Client: The binder covers a surface of strands and loops, with a mix of aromatic and charged side chains, on an archaeal lipid A 3-O-deacylase, possibly just one domain of it.

Target: MRKGNIYGKIPKKLPKELFNTIISGNKIKIERIVSKKHKSPKGYWYDQNENEFVMILKGNAELTFIVNKKFKKLKMRKGNYVNIPSHLKHRVDKTSKETVWLAIFY

Starting binder: EEKILVIVRFRVEDLVEPLPRRNSRYIAVAFEATEEQAREFRRLYRRYPDPAESIAFARLFAAEVQGDPEGVREAADELRRARERLAR

Backbone model:
Amino acid sequence: MRKGNIYGKIPKKLPKELFNTIISGNKIKIERIVSKKHKSPKGYWYDQNENEFVMILKGNAELTFIVNKKFKKLKMRKGNYVNIPSHLKHRVDKTSKETVWLAIFY
Amino acid sequence: EEKILVIVRFRVEDLVEPLPRRNSRYIAVAFEATEEQAREFRRLYRRYPDPAESIAFARLFAAEVQGDPEGVREAADELRRARERLAR
């Protein structure tokens, strides 16, 4: 049995985003992400094999997607979620002072 | 004048420096450009057949089109490092 608190054990200083694997299986990965004003590296867009469901549990963020050859922005706050299909190009342009995400890769 | 979105996709393994997030197999450079700028990009891009140089050039061009001097500096440094790697 594994248990924890999604808001627990967050260092006050984070030079880089914190990625914690909660579940790692053959078909699913569940990860907590903690951002403190971190954002995607300038000039790059992620393009990943997995589908990713991501939800904000605390704070807020701004994501940008490339959909039909246009930039689409999505502002997210606590309780908002988005499913990012495989190979949908995306980046995180903004995170708050403390943003806690739950991510599920499948 | 109307702009189009130029998108170039690369393999993560071709980067000179690793990204913070390692789940992606691919990464892209994307920028808005006029048709003239897009044509110029495609013409010049062919001159960089090495993958690491191609990535750095695409970033450099994107930063110039976007009017981003810091991005230009960063991409130029990346291009220099890619060339140094290639020369070994």
């Amino acid at each position: 049995m594994r248990k924890g608190n999604i808001y627990g054990k967050i260092p006050k200083k984070l030079p880089k985003e914190l990625f914690n694997t909660i579940i790692s299986g053959n078909k699913i990965k569940i990860e907590r992400i903690v951002s403190k004003k971190h954002k995607s590296p300038k000039g790059y867009w992620y393009d990943q094999n997995e589908n990713e469901f991501v939800m904000i549990l605390k704070g807020n963020a701004e994501l940008t997607f490339i959909v039909n050859k246009k930039f689409k922005k999505l502002k997210m706050r606590k309780g908002n979620y988005v499913n990012i299909p495989s190979h949908l190009k995306h980046r995180v342009d903004k995170t708050s002072k403390e943003t806690v995400w739950l991510a599920i890769f499948y | 004048e109307e702009k189009i979105l130029v998108i170039v996709r690369f393999r993560v393994e071709d980067l000179v420096e690793p990204l913070p997030r390692r789940n992606s197999r691919y990464i892209a450079v994307a920028f808005e450009a006029t048709e003239e700028q897009a044509r110029e990009f495609r013409r010049l891009y062919r001159r960089y057949p090495d993958p690491a140089e191609s990535i750095a050039f695409a970033r450099l061009f994107a930063a110039e089109v976007q009017g981003d001097p810091e991005g230009v500096r960063e991409a130029a440094d990346e291009l220099r490092r890619a060339r140094e790697r290639l020369a070994r």

How does it sit there?

Consultant: The binder's second strand pairs with the target backbone at Trp45 and Asp47, while its first strand, loops and helices meet the surrounding surface. Every structure here, and every verdict on whether binding rises, falls or holds, is computed rather than measured. Each candidate carries mutations in the binder and is compared with the template, the best design so far.

Client: What happens with V29M and A30H?

Consultant: The pair is predicted to be strongly deleterious. In the template's second strand, Val29 rests against target Tyr44 and Ala30 against target Trp45. The candidate has no reliable binding pose. Larger side chains may crowd the paired strands, though either mutation could be responsible.

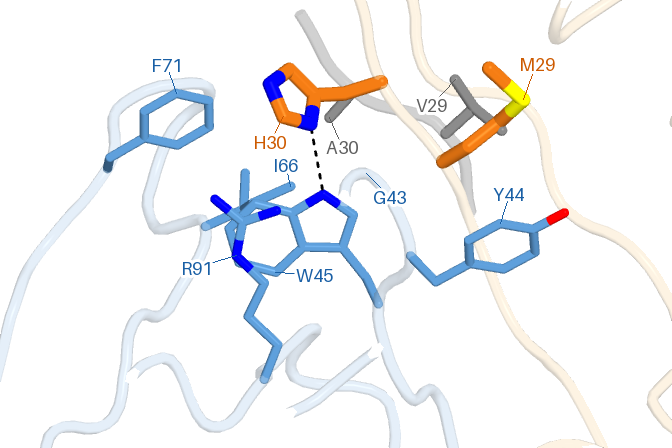
A30H and V29M near target Tyr44 and Trp45, with old side chains in gray, new ones in orange and target residues in blue. These views use one predicted model apiece and draw its polar contacts as dashes; the discussion ignores those that don't recur across predictions.

Client: And R9A, R59M and D68T together?

Consultant: These are predicted to be highly deleterious. Binder Arg9, in the first strand, forms a salt bridge with target Asp47, and the loop residue Asp68 forms one with target Lys42. Arg59, in the second helix, hydrogen-bonds to that lysine's backbone and lies against target Tyr44. Removing these charges together plausibly explains why no dependable pose emerges.

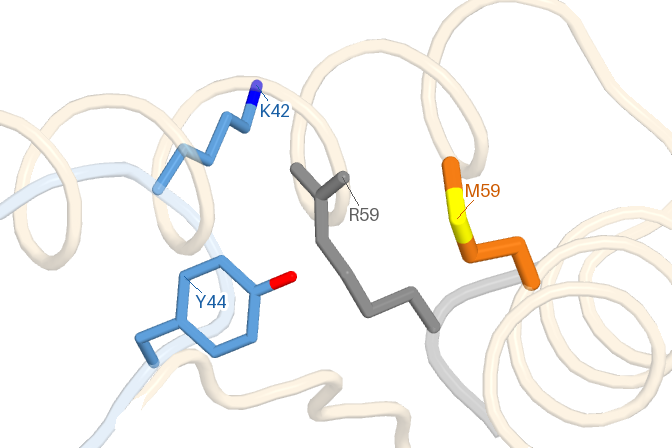
R59M near target Lys42 and Tyr44, with the candidate laid onto the template's pose.

Client: How about P20E, I27R and E32V?

Consultant: The prediction is severely deleterious, and the binding geometry becomes uncertain. In the template, loop residue Pro20 meets target Pro41, while second-strand Ile27 and Glu32 touch target Tyr44 and Phe71, respectively. Putting charges in place of the nonpolar proline and isoleucine may be costly, but the effects cannot be separated.

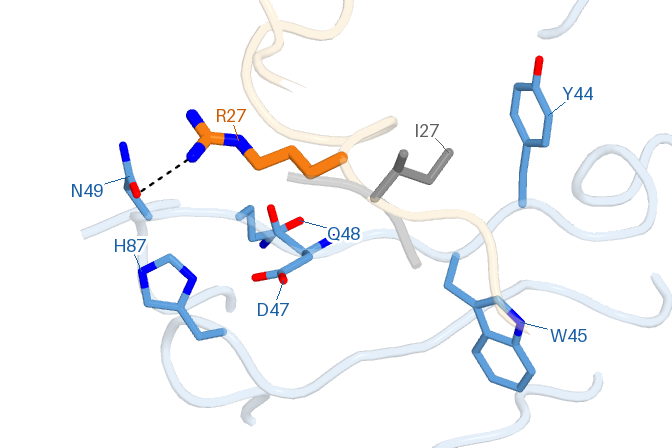
I27R beside target Tyr44, Trp45 and Asp47.

Client: What do L5N and S24A do?

Consultant: They are predicted to be strongly deleterious, leaving no convincing pose. Binder Leu5, in the first strand, nestles against target Ile66, Lys69 and Phe71, whereas loop residue Ser24 only grazes the target. Polar asparagine is a poor match for that largely greasy patch, making L5N my main suspect.

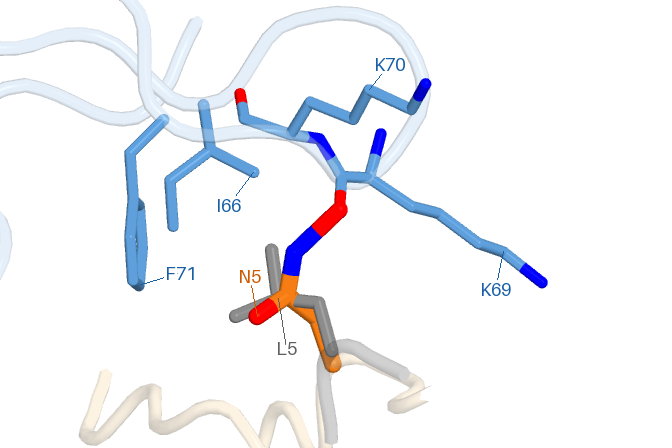
L5N among target Ile66, Lys69, Lys70 and Phe71.

Client: What about R9P with Y26F?

Consultant: That candidate is predicted to be deleterious. Binder Phe26 preserves the tyrosine's backbone hydrogen bond to target Asp47 and its contacts with Asp47 and His87. Binder Pro9, however, loses the salt bridge and has no lasting contact. Proline also fits strands poorly, so it seems the likelier cause.

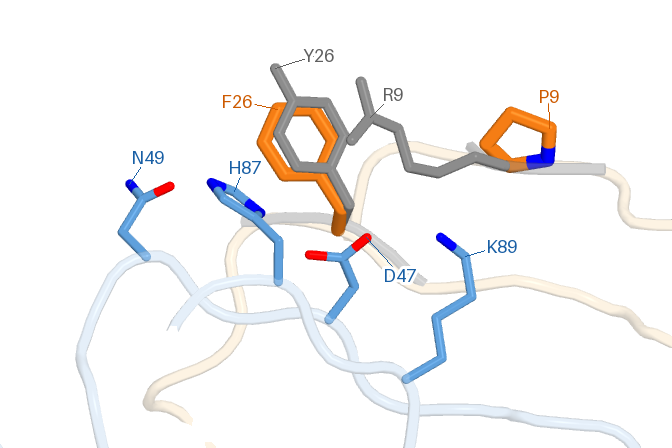
Y26F and R9P near target Asp47, His87 and Lys89.

Client: How do R21L and S24I fare?

Consultant: Together they are predicted to be deleterious. Binder Arg21 reaches from its loop to target Phe19 and Tyr46 and forms salt bridges with Glu31 and Glu52. Leucine keeps only Tyr46. Binder Ile24 now packs against that tyrosine too, but Leu19 loses it and Pro20 loses target Pro41. The missing positive charge may outweigh the added packing.

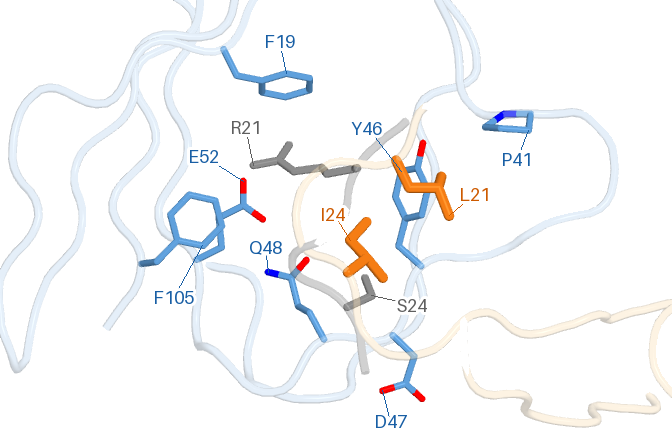
R21L and S24I near target Phe19, Tyr46 and Glu52.

Client: And R21D with E32F?

Consultant: A strongly deleterious effect is predicted, with no trustworthy pose. Aspartate at binder position 21 would bring negative charge toward target Glu31 and Glu52, presumably turning attraction into repulsion. E32F also changes the side chain touching target Phe71 and may contribute.

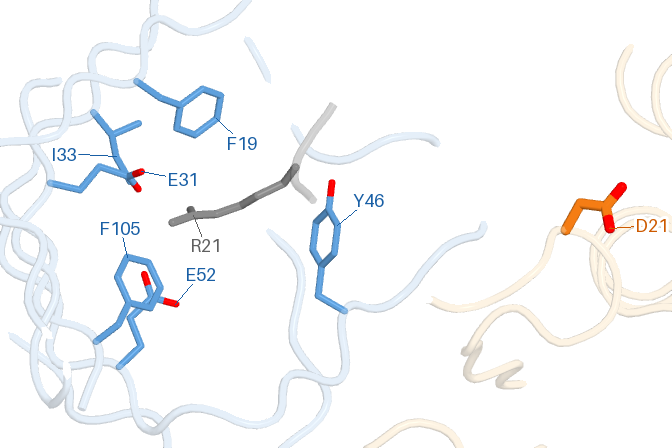
R21D near target Phe19, Glu31, Tyr46 and Glu52, with the candidate laid onto the template's pose.

Client: What comes of R25E and E78Q?

Consultant: They are predicted to be beneficial, and both enter the template. In the binder's loop, Arg25 only brushes the target, while Glu25 packs against target Asn49 and hydrogen-bonds to its backbone. Binder Gln78, in the third helix, retains the hydrogen bond to target Tyr44. The Asn49 contact may drive the gain, even though Glu25 approaches the like-charged target Glu50 and binder Leu19 slips off target Tyr46.

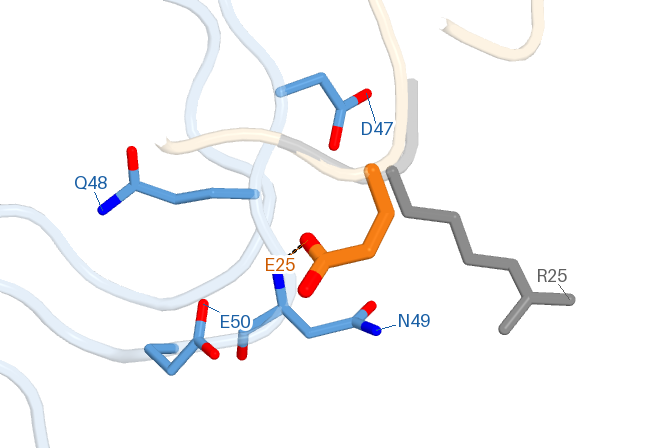
R25E beside target Asp47, Gln48, Asn49 and Glu50.

Client: How about A30V and E70M?

Consultant: This combination is predicted to be deleterious. Binder Val30 keeps target Trp45 and also reaches Ile66 and Phe71. Position 70, in the binder's third helix, skims target Lys42 as either residue. The contacts don't explain the decline, and more packing need not mean a better design.

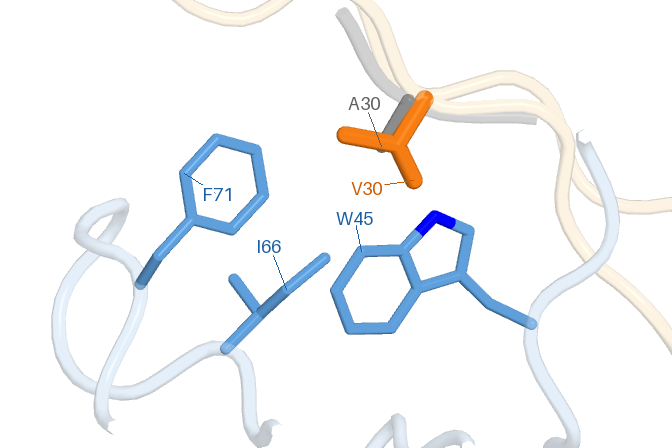
A30V near target Trp45, Ile66 and Phe71.

Client: What about V12T and I27V?

Consultant: The prediction is beneficial, so the template takes both. Binder position 12 lies in a loop and makes no sustained target contact before or after. The smaller Val27 still meets target Tyr44. Elsewhere, binder Arg9 adds packing against target Asp47, and Leu19 trades target Pro41 for Tyr46. A subtle resettling may help, but neither mutation can be credited alone.

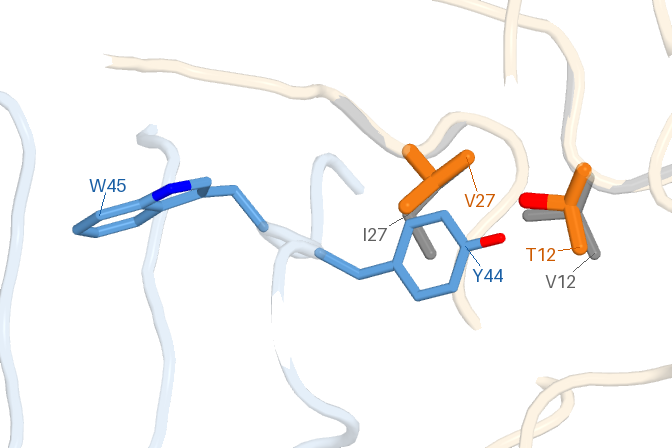
I27V and V12T, with target Tyr44 and Trp45.

Client: And V27L with E70F?

Consultant: These are predicted to be neutral, and the template stays as it is. Binder Leu27 touches target Tyr46 as well as Tyr44, while Phe70 has no steady hold on the target. Binder Leu19 shifts from Tyr46 back to target Pro41, Pro20 loses that proline, and Arg21 loses Tyr46. The gains and losses may roughly cancel.

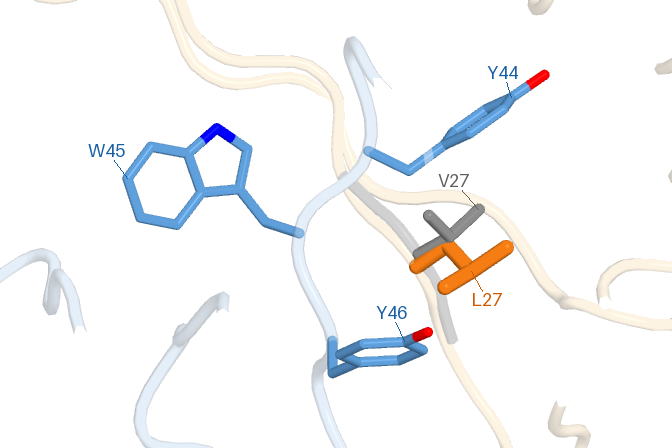
V27L beside target Tyr44, Trp45 and Tyr46.

Client: What happens with L19F, N23S and E25P?

Consultant: This set of loop mutations is predicted to be deleterious. Binder Phe19 adds target Pro41 to the leucine's contacts with Tyr44 and Tyr46. But binder Ser23 gives up the asparagine's contact with target Phe105, and Pro25 touches target Asn49 without the hydrogen bond. Those losses may matter more, although neighboring contacts also shift in both directions.

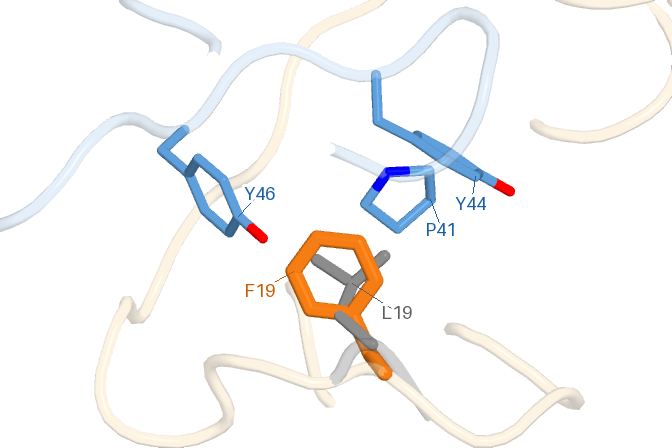
L19F near target Pro41, Tyr44 and Tyr46.

Client: How do L5I and E25Y compare?

Consultant: They are predicted to be deleterious. Binder Ile5 keeps target Lys69 and Phe71 but exchanges Ile66 for Lys70, with binder Ile7 picking up Ile66. Tyr25 loses the glutamate's grip on target Asn49. Binder Ser24 also loses its packing on target Tyr46 and its hydrogen bond to the Asp47 backbone. I suspect the loosened loop, since the hydrophobic patch remains covered.

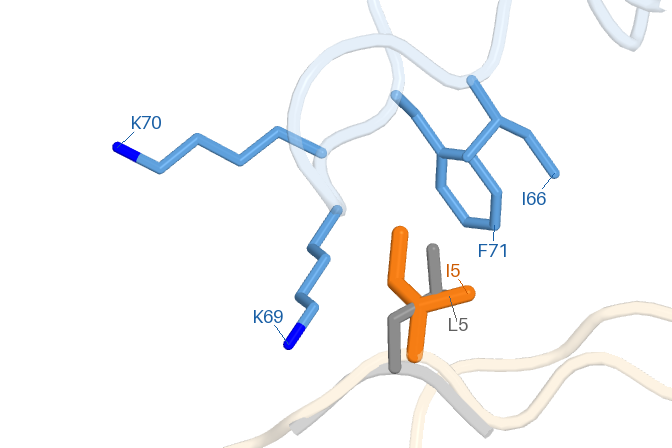
L5I among target Ile66, Lys69, Lys70 and Phe71.

Client: What about S24N and A28G?

Consultant: The predicted effect is highly deleterious. Binder Asn24 preserves the serine's contacts. Gly28 keeps the backbone hydrogen bond to target Trp45 but lacks the methyl group that meets target Lys89. Binder Glu25 also loses its hydrogen bond, and Arg9 its packing on target Asp47. Glycine's flexibility may unsettle the pairing strand, though that is an inference.

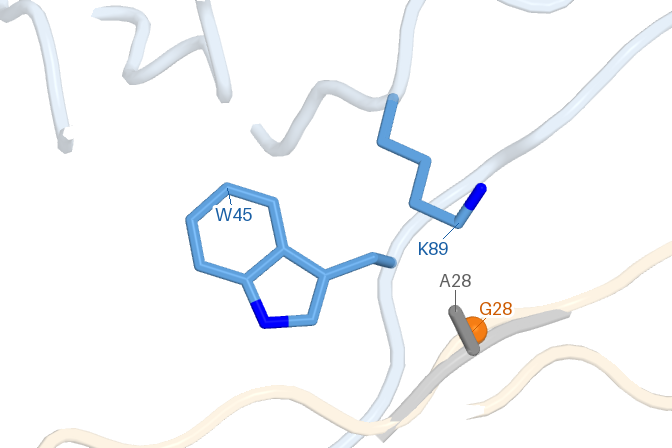
A28G beside target Trp45 and Lys89.

Client: And R9A with I55R?

Consultant: That pair is predicted to be strongly deleterious, with no credible pose. Alanine cannot reproduce binder Arg9's salt bridge to target Asp47. I55R puts a long, charged side chain where the binder's second helix presses an isoleucine against target Tyr44. Either could disrupt the interface.

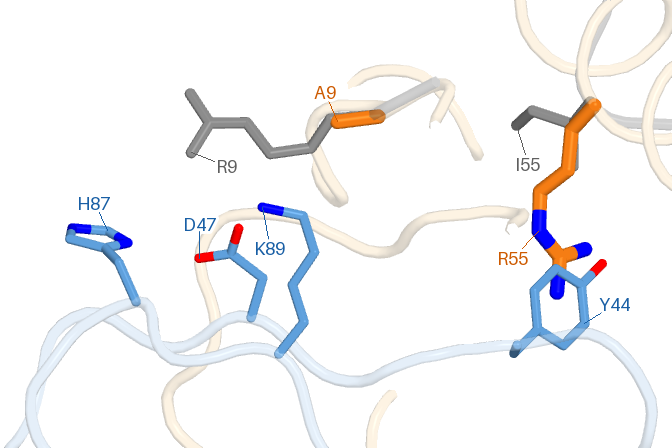
R9A and I55R near target Tyr44 and Asp47, with the candidate laid onto the template's pose.

Client: What do V16I, S24I and Y45L do?

Consultant: They are predicted to be beneficial, and all are kept. Binder Ile24 gives up the serine's hydrogen bond to target Asp47 but packs against Tyr46 and Gln48. Binder positions 16, in a loop, and 45, in the first helix, make no persistent target contact, so any effect there is probably indirect. Binder Leu5 loses target Ile66, and Asn23 loses Phe105. S24I appeared earlier in a deleterious pairing with R21L, which suggests R21L was the problem, although the template has changed since.

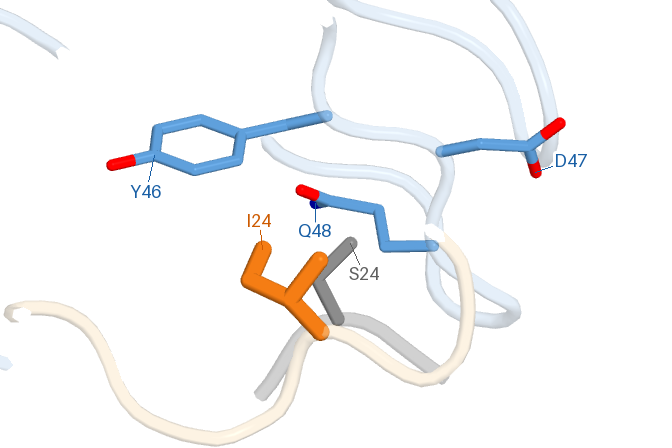
S24I near target Tyr46, Asp47 and Gln48.

Client: Which design is best overall?

Consultant: That last candidate, carrying V12T, V16I, S24I, R25E, I27V, Y45L and E78Q. It is predicted to be far better than the start, and its interface is modelled with confidence.

Final binder: EEKILVIVRFRTEDLIEPLPRRNIEYVAVAFEATEEQAREFRRLLRRYPDPAESIAFARLFAAEVQGDPEGVREAADQLRRARERLAR

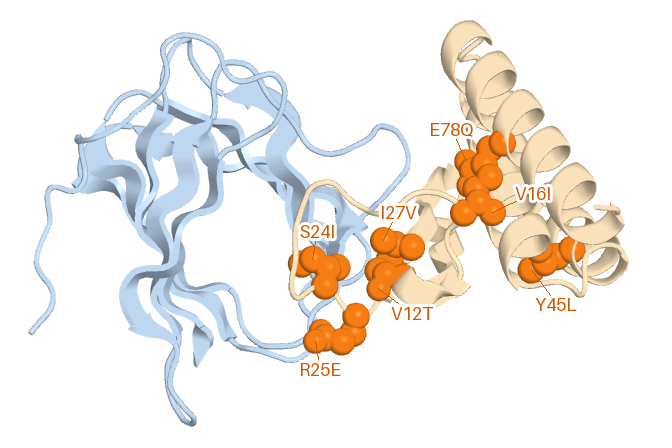
The whole final complex, with the target in pale blue, the binder in pale orange and side chains that differ from the start as orange spheres.

Client: So what does this target want from a binder?

Consultant: The predictions favor a strand that pairs with target Trp45 and Asp47 through binder Ala28 and Tyr26, with a small alanine at position 30. Target Tyr44 is best surrounded by the binder's aliphatic Leu15, Val27 and Ile55, with Gln78 supplying a hydrogen bond. Binder Leu19 and Ile24 cover target Tyr46, and Leu5 offers a hydrophobic side chain to target Phe71.

Around that core, the predictions favor complementary polar groups. Binder Arg9 faces target Asp47, Arg21 faces Glu52 and Arg22 faces Glu31. Binder Arg59 and Asp68 hold target Lys42, and Glu25 hydrogen-bonds to the target's Asn49 backbone.

They disfavor removing the binder's arginines at 9 and 21, putting proline or glycine into its strands, enlarging Ala30, or placing polar or charged side chains at 5, 27 or 55. Since every candidate combines mutations, each of these single-position preferences remains an inference.